# Side-chain substitutions in a minibinder against a Tol-Pal-associated thioesterase

A binder at this site must satisfy two kinds of chemistry at once. An exposed strand offers backbone hydrogen-bonding groups, while the neighbouring helix and loops mix nonpolar surface with charges that are costly to bury unpaired. The target is a Tol-Pal system-associated acyl-CoA thioesterase from a gammaproteobacterium. All structures and binding outcomes described here are computed, not measured.

Target sequence: MKEPRSAAPAFWFPVRVYWEDTDAGNVVYYAGYLRFMERARSEWLRARGIDQAGLLRNERVQFVVAEAQIRYHRPAHYDDQLQVSVRVREQRRASLVMEQEIRRSTVDGERLISATIRVACIDADNQKPRPLPPVMAQGAAT

Starting 90-residue minibinder: GRRWVLLVAVLELAPGAPLRDASFVERIMEEVLRALHRYISSSDPDIEIRFAFDADGRFLLSLYIRIDGEDEPRVREALREVVERLRRRR

Co-folded model of the target and the binder:
Amino acid sequence: MKEPRSAAPAFWFPVRVYWEDTDAGNVVYYAGYLRFMERARSEWLRARGIDQAGLLRNERVQFVVAEAQIRYHRPAHYDDQLQVSVRVREQRRASLVMEQEIRRSTVDGERLISATIRVACIDADNQKPRPLPPVMAQGAAT
Amino acid sequence: GRRWVLLVAVLELAPGAPLRDASFVERIMEEVLRALHRYISSSDPDIEIRFAFDADGRFLLSLYIRIDGEDEPRVREALREVVERLRRRR
């Protein structure tokens, strides 16, 4: 049985593929998609009013990818316009489990990448897990 | 012909580095995939990648990729060599 698409709406962030993102065959490097997904997660946080630089500077909190499963279905090419999604699947005390997709052109376009990402909240100085900041713990809708 | 293979690597890394630097995972992935690049189709890259950090801070990587079966020994050797280089860099 196929699971319903979403319990919460996804955040979408547009990314243009530039030459620096691609190899000699004009396709995005596999690790480049990690950068696109990280940008989308960063912009998702910004849209929620969360200042990551301030958290690091003032509270010594940072977010890191602790686990990922990434499926590469089709490549993105130079000059593609991409839509990168962020949706929280599960919120734990010190981490978020997120689902991300990358689609060509529009949010309903060809799916290129799908991923499940667990992002851990850590102390920047000793790398130990810390509880999510209160603004994150208020729920992860959008 | 071409077939799916599972590749697994474990990297013991410097304390703190993997969880502190988001670009660290990107660098590891670039190094590994660059080492395997000539064995993977750039136009049809149907690849599944998983990674995680264990309780001791080791980086666990598995790649499920499609390669020419004749290349499998070379692909495994290339992975071993890049993992060894990454370990030496601390």

Initially, the binder's second strand pairs with the target's strand from Ala66 to Tyr72, and its first helix rests against target Tyr30, Leu34 and Arg35. Each step modifies the parent, meaning the best design so far.

## 1. P45Y and F51K

With P45Y and F51K, the binder shows a large predicted loss in affinity. In the parent, loop residue Pro45 touches target Tyr30 and Pro75, and strand residue Phe51 covers target Val65 and Ala68. The variant cannot be placed reliably. A charge on that nonpolar patch may be costly, but the two substitutions cannot be separated.

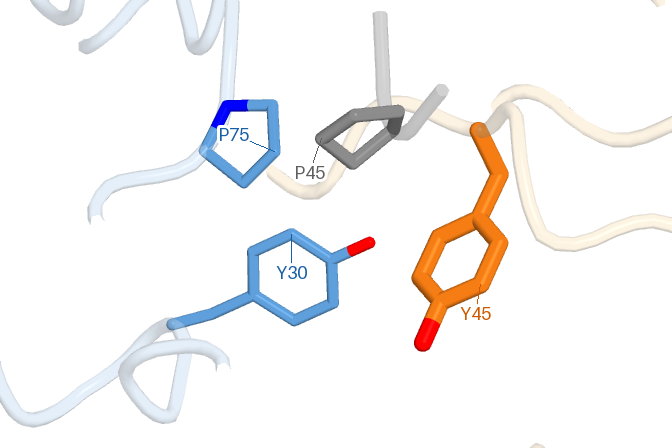
P45Y, overlaid on the parent's pose near target Tyr30 and Pro75, with the old side chain gray, the new one orange and target residues blue. Only one of the repeated predictions is pictured each time, with dashes for its possible hydrogen bonds; the text goes by what most predictions agree on, which may be fewer bonds.

## 2. P45L

P45L makes the modelled binder about as sticky as the parent. Leucine keeps proline's contacts and also reaches target Tyr72 and Arg74, but the wider contact brings no clear benefit, and Pro45 stays.

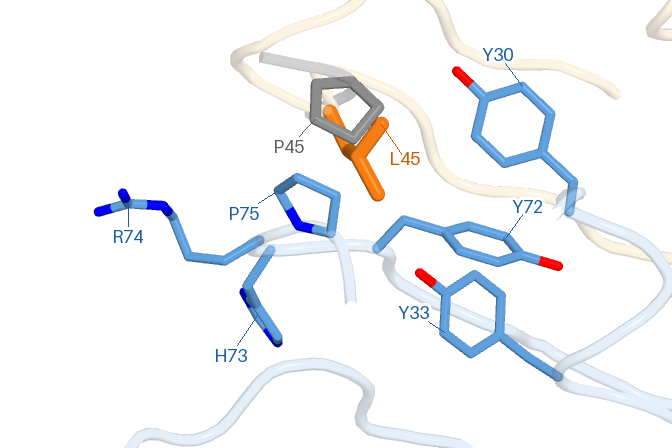
P45L with target Tyr30, Tyr72, Arg74 and Pro75.

## 3. E26Y

According to the model, E26Y leaves binding essentially unaffected. On the binder's helix, Glu26 lies against target Leu34 and Arg35. Tyrosine keeps Leu34 and exchanges Arg35 for a hydrogen bond to target Glu38, apparently an even trade that is not adopted.

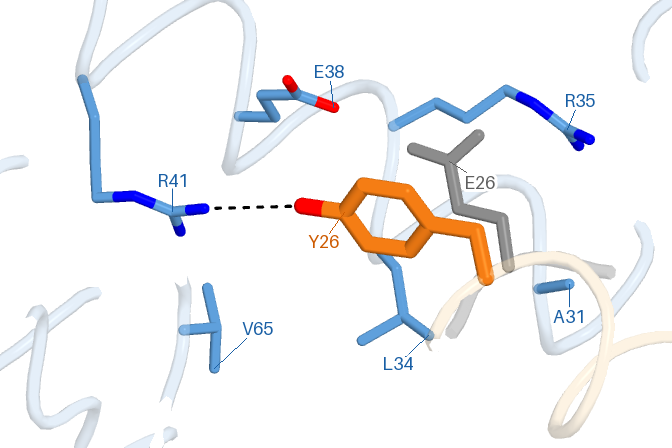
E26Y with target Leu34, Arg35 and Glu38.

## 4. F51H and A52G

Predicted binding after F51H and A52G is on par with the parent's. Histidine preserves the backbone bond and contact with target Ala68 but loses Val65, while glycine only grazes target Glu67, which alanine touched. Retained strand pairing may explain the tolerance. Neither substitution is kept.

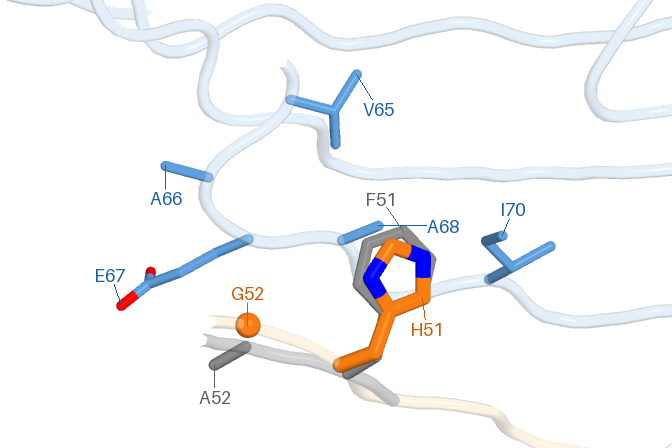
F51H and A52G with target Val65, Glu67 and Ala68.

## 5. G16D

G16D is neutral for predicted binding. Neither residue at this binder loop position makes lasting contact with the target. Binder Arg50 gains a hydrogen bond to target Gln69, but the parent stands.

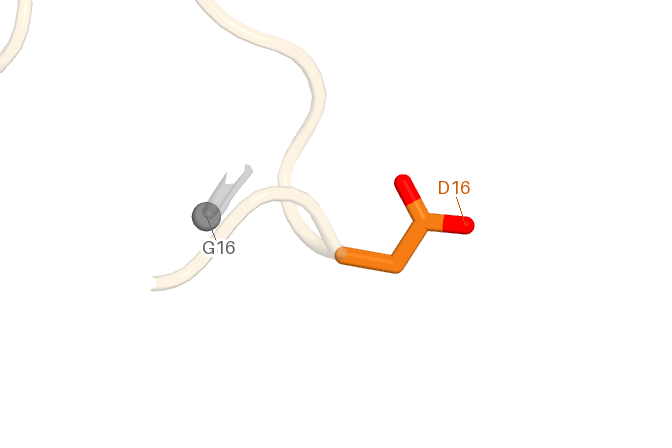
G16D, with the parent overlaid on the new pose and no target residue near enough to draw.

## 6. E48N

After E48N, computed affinity roughly matches the parent's. Strand residue Glu48 hydrogen-bonds to target Gln69 and forms a salt bridge with target Arg71. Asparagine contacts only Arg71, through a hydrogen bond, suggesting that the charge is dispensable. Glu48 nevertheless remains.

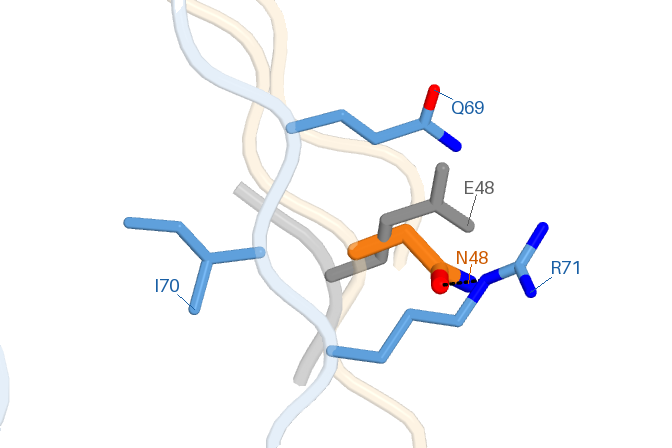
E48N with target Gln69 and Arg71.

## 7. S43T and F53R

S43T and F53R render the modelled binder less sticky. Binder Ser43 only brushes target Pro75, and threonine makes no lasting contact. Phe53 rests on target Ala66 and bonds to its backbone, whereas arginine scarcely reaches it. Fraying at this end of the strand pair could explain the loss despite new polar contacts elsewhere, though neither substitution is isolated. Both are discarded.

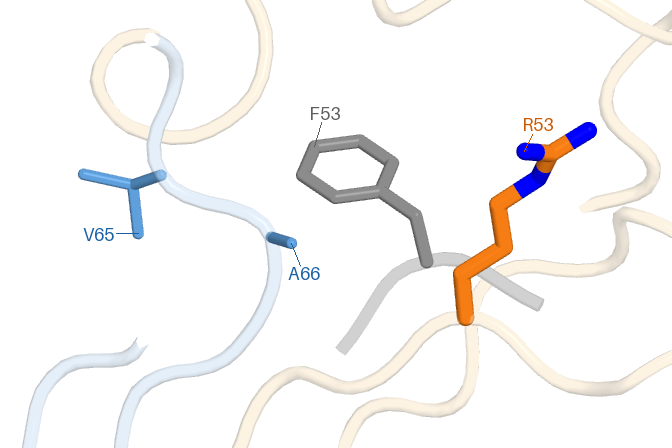
F53R with target Val65 and Ala66.

## 8. L33A and E48Y

In the model, L33A with E48Y decreases binding, and the pair is dropped. Helix position 33 still touches target Tyr30, with a much smaller side chain. Tyr48 hydrogen-bonds to target Arg71 but loses Gln69, and binder Asp46 takes over the salt bridge. Since asparagine tolerates similar losses, reduced bulk at 33 is a plausible but unproven cause.

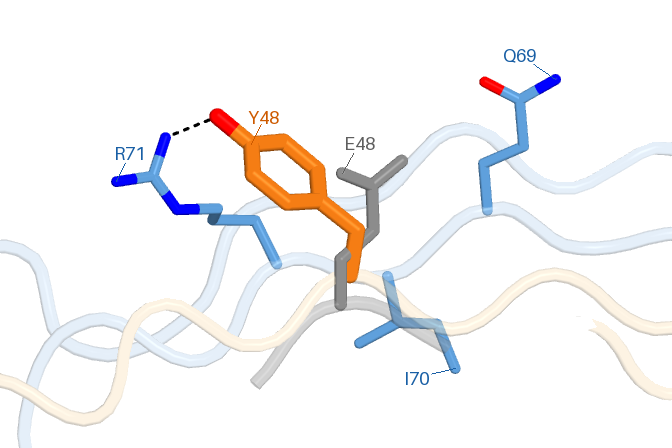
E48Y with target Gln69 and Arg71.

## 9. I47Y

Expected binding after I47Y is comparable to the parent's. Both strand residues nestle against target Tyr30 and Tyr72 and bond to the Tyr72 backbone. The ring fits but finds no new partner, and Ile47 stays.

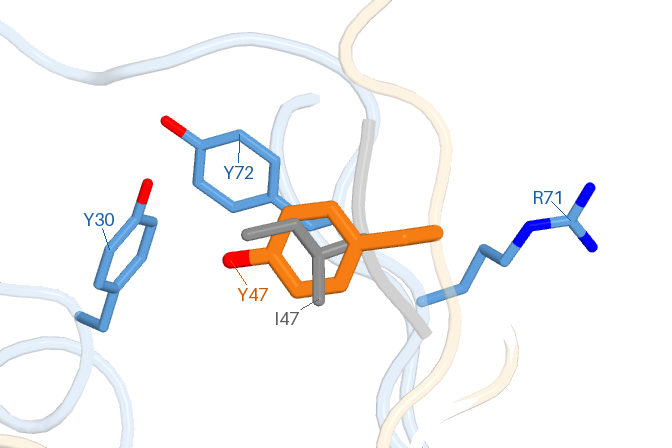
I47Y with target Tyr30 and Tyr72.

## 10. M29V

M29V is a predicted improvement and gives the new parent. Valine, like methionine, touches target Leu34, so the cause probably lies nearby. Binder Glu30 now hydrogen-bonds to the backbone of target Ala31, binder Leu33 reaches target Tyr72, and binder His37 bonds to target Tyr30, although Pro45 loses target Pro75. The shorter side chain may let the helix settle more closely.

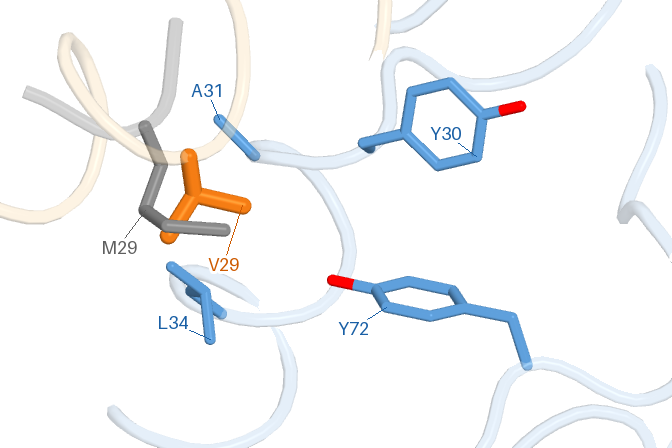
M29V with target Tyr30, Ala31, Leu34 and Tyr72.

## 11. L19Y and S23E

L19Y and S23E bring a computed gain in affinity, and both are carried forward. Where loop residue Leu19 has no persistent contact, tyrosine spreads across target Val64, Ala66, Ile122 and Pro129, while binder Arg20 leaves Val64. Helix position 23 stays free of lasting contact. Covering this nonpolar patch is the likelier cause, although tyrosine is not tested alone.

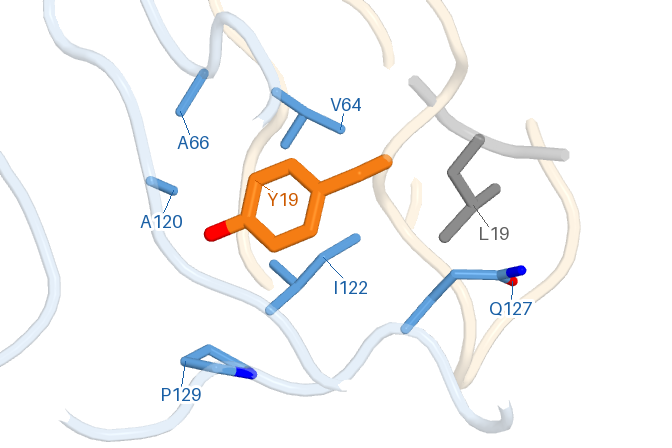
L19Y with target Val64, Ala66, Ile122 and Pro129.

## 12. R50H

R50H leaves the modelled binder about as sticky as before. Histidine retains this strand position's contact with target Gln69 and adds a hydrogen bond to target Glu67. The bond may merely replace one to water, and Arg50 stays.

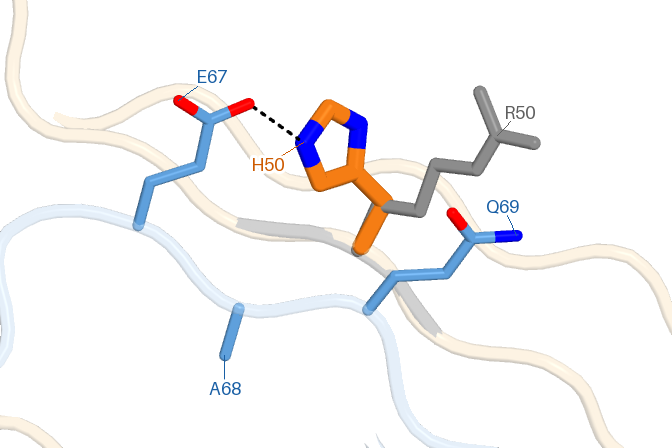
R50H with target Glu67 and Gln69.

## 13. E26L

According to the model, E26L sharply decreases binding and is rejected. In this parent, Glu26 forms a salt bridge with target Arg35. Leucine keeps the contacts with target Ala31, Leu34 and Arg35 but cannot pair with the charge. Binder Glu30 and His37 also lose target Tyr30, and Leu33 loses Tyr72. A polar anchor may hold the helix in place, a role tyrosine could have filled through Glu38 in step 3.

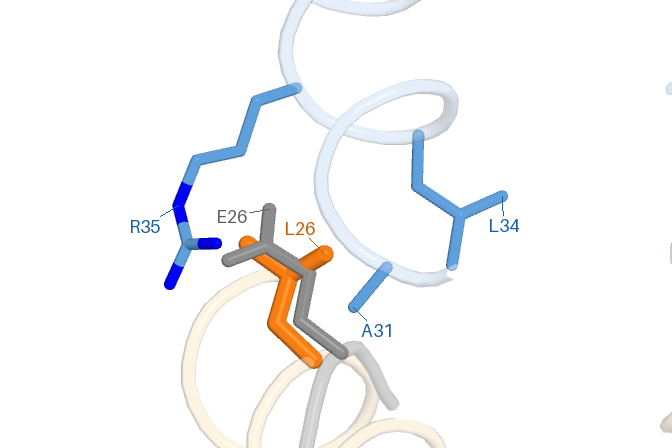
E26L with target Ala31, Leu34 and Arg35.

## 14. I49Y and R50L

Predicted binding after I49Y and R50L is far worse than the parent's. Tyr49 keeps isoleucine's backbone bond to target Ile70 and adds a hydrogen bond to target Tyr72, while Leu50 still touches target Gln69. However, binder Tyr19 loses target Val64, Ala66 and Ile122. Extra bulk at 49 may shift the binder, but either substitution could be responsible, and neither is kept.

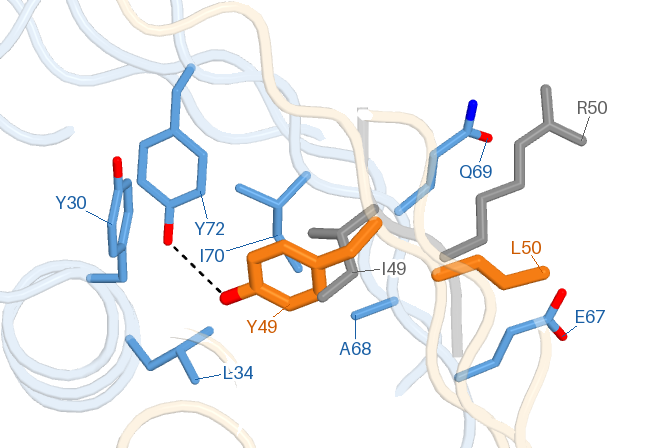
I49Y and R50L with target Gln69, Ile70 and Tyr72.

## 15. P45L

P45L on the current parent is favorable for predicted binding and is carried forward. Proline here touches target His73 and Pro75. Leucine contacts the whole stretch from Tyr72 to Pro75 and forms a backbone bond with His73, plausibly because it has the amide hydrogen that proline lacks. Binder Asp46 adds a backbone bond to target Tyr72, and binder Arg34 meets target Tyr30. The new backbone bonds are not seen in step 2, so the benefit seems to depend on the intervening substitutions.

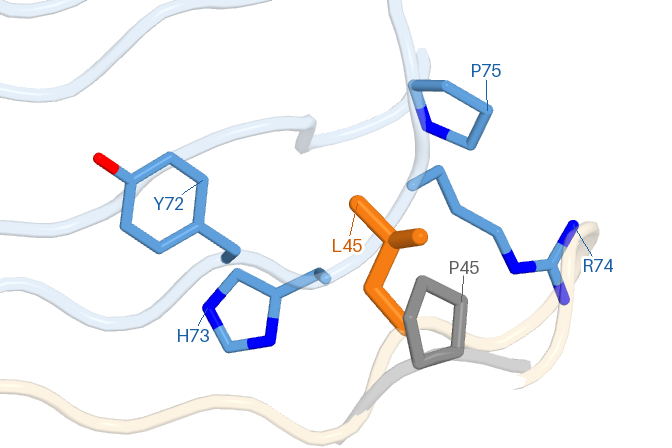
P45L with target Tyr72, His73, Arg74 and Pro75.

## 16. I49Q

After I49Q, computed affinity is about equal to the parent's. Glutamine keeps the backbone bond to target Ile70 and trades side-chain contact there for a hydrogen bond to target Tyr72. The position appears to accept a slender polar residue, but Ile49 remains.

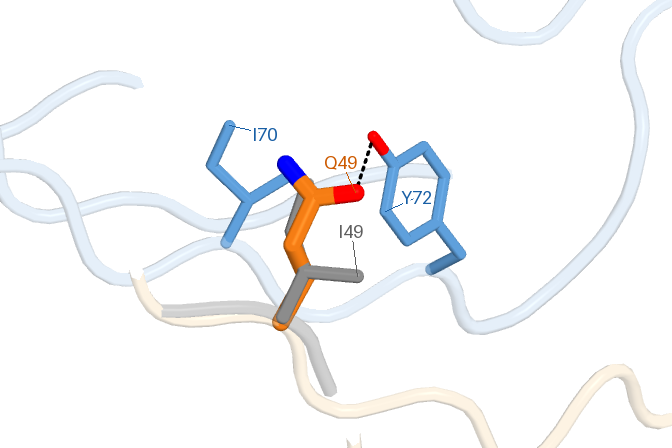
I49Q with target Ile70 and Tyr72.

## 17. F51Y

F51Y renders the modelled binder less sticky, so Phe51 stays. Contacts with target Val65 and Ala68 and the backbone bond persist, yet binder Tyr19 again loses target Val64, Ala66 and Ile122. Because the smaller histidine is tolerated in step 4, on an earlier parent, the added length may matter more than polarity.

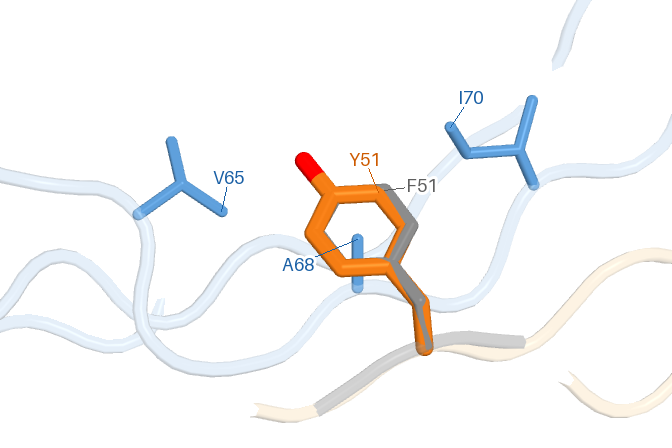
F51Y with target Val65 and Ala68.

## 18. L33F

In the model, L33F decreases binding and is not retained. Phenylalanine, like leucine, touches target Tyr30 and Tyr72. Binder Val29 gains target Tyr30 and Ala31, but binder Glu30 and Arg34 lose contact with Tyr30, and Arg34 loses its salt bridge to target Asp23. The larger ring probably repositions the helix.

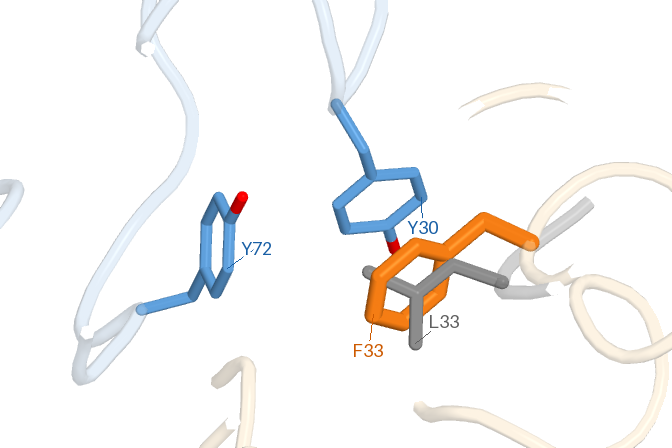
L33F with target Tyr30 and Tyr72.

## 19. E26N

Expected binding after E26N is far weaker, and the substitution is dropped. The shorter, neutral asparagine touches only target Leu34, giving up Ala31 and the Arg35 salt bridge. Binder Glu23 pairs with Arg35 instead, while binder Arg34 loses target Asp23 and Tyr30. Position 26 apparently needs a side chain that actually reaches a polar partner.

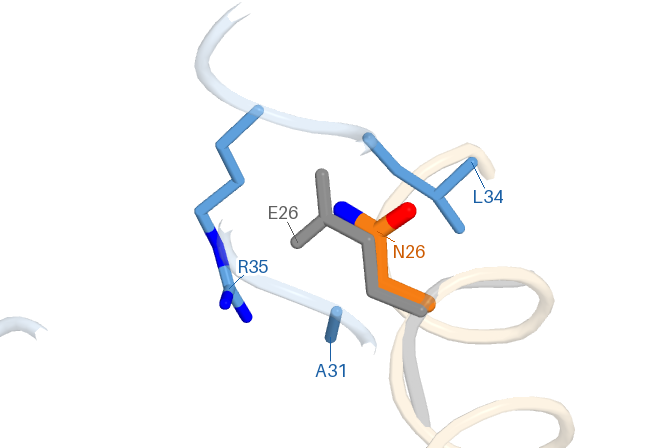
E26N with target Ala31, Leu34 and Arg35.

## The resulting design

The best design comes from step 15 and carries L19Y, S23E, M29V and P45L. It is predicted to bind far better than the starting design, with a confidently modelled interface.

Final sequence: GRRWVLLVAVLELAPGAPYRDAEFVERIVEEVLRALHRYISSSDLDIEIRFAFDADGRFLLSLYIRIDGEDEPRVREALREVVERLRRRR

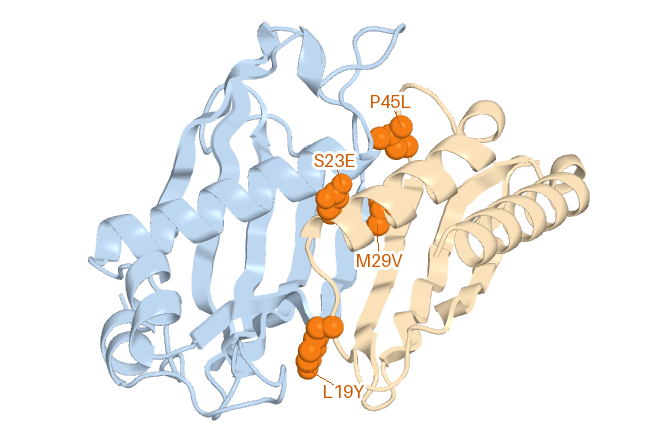
The final complex, with the target pale blue, the binder pale orange and side chains that differ from the start as orange spheres.

## What the target wants

The predictions favor backbone pairing from binder position 45 to 53 along target His73 to Ala66, with leucine at 45 once the other retained substitutions are present. Side chains at 47 to 50 tolerate some single replacements, but extra hydrogen bonds from them bring no clear gain. Phenylalanine suits 51 and 53, over target Val65, Ala66 and Ala68, and tyrosine at 19 appears to suit the nonpolar patch around target Val64 and Ile122.

On the helix, the models favor glutamate at 26 opposite target Arg35, compact valine at 29 against target Leu34, and medium-sized leucine at 33 against target Tyr30 and Tyr72. Binder Glu30, Arg34 and His37 add polar contacts around target Tyr30 and Asp23. The predictions argue against leaving position 26 without a polar partner, enlarging 33 or 51, and any substitution that dislodges binder Tyr19. Less certainly, since they appear only in paired substitutions, they also disfavor alanine at 33, tyrosine at 49 and positive charges at 51 or 53.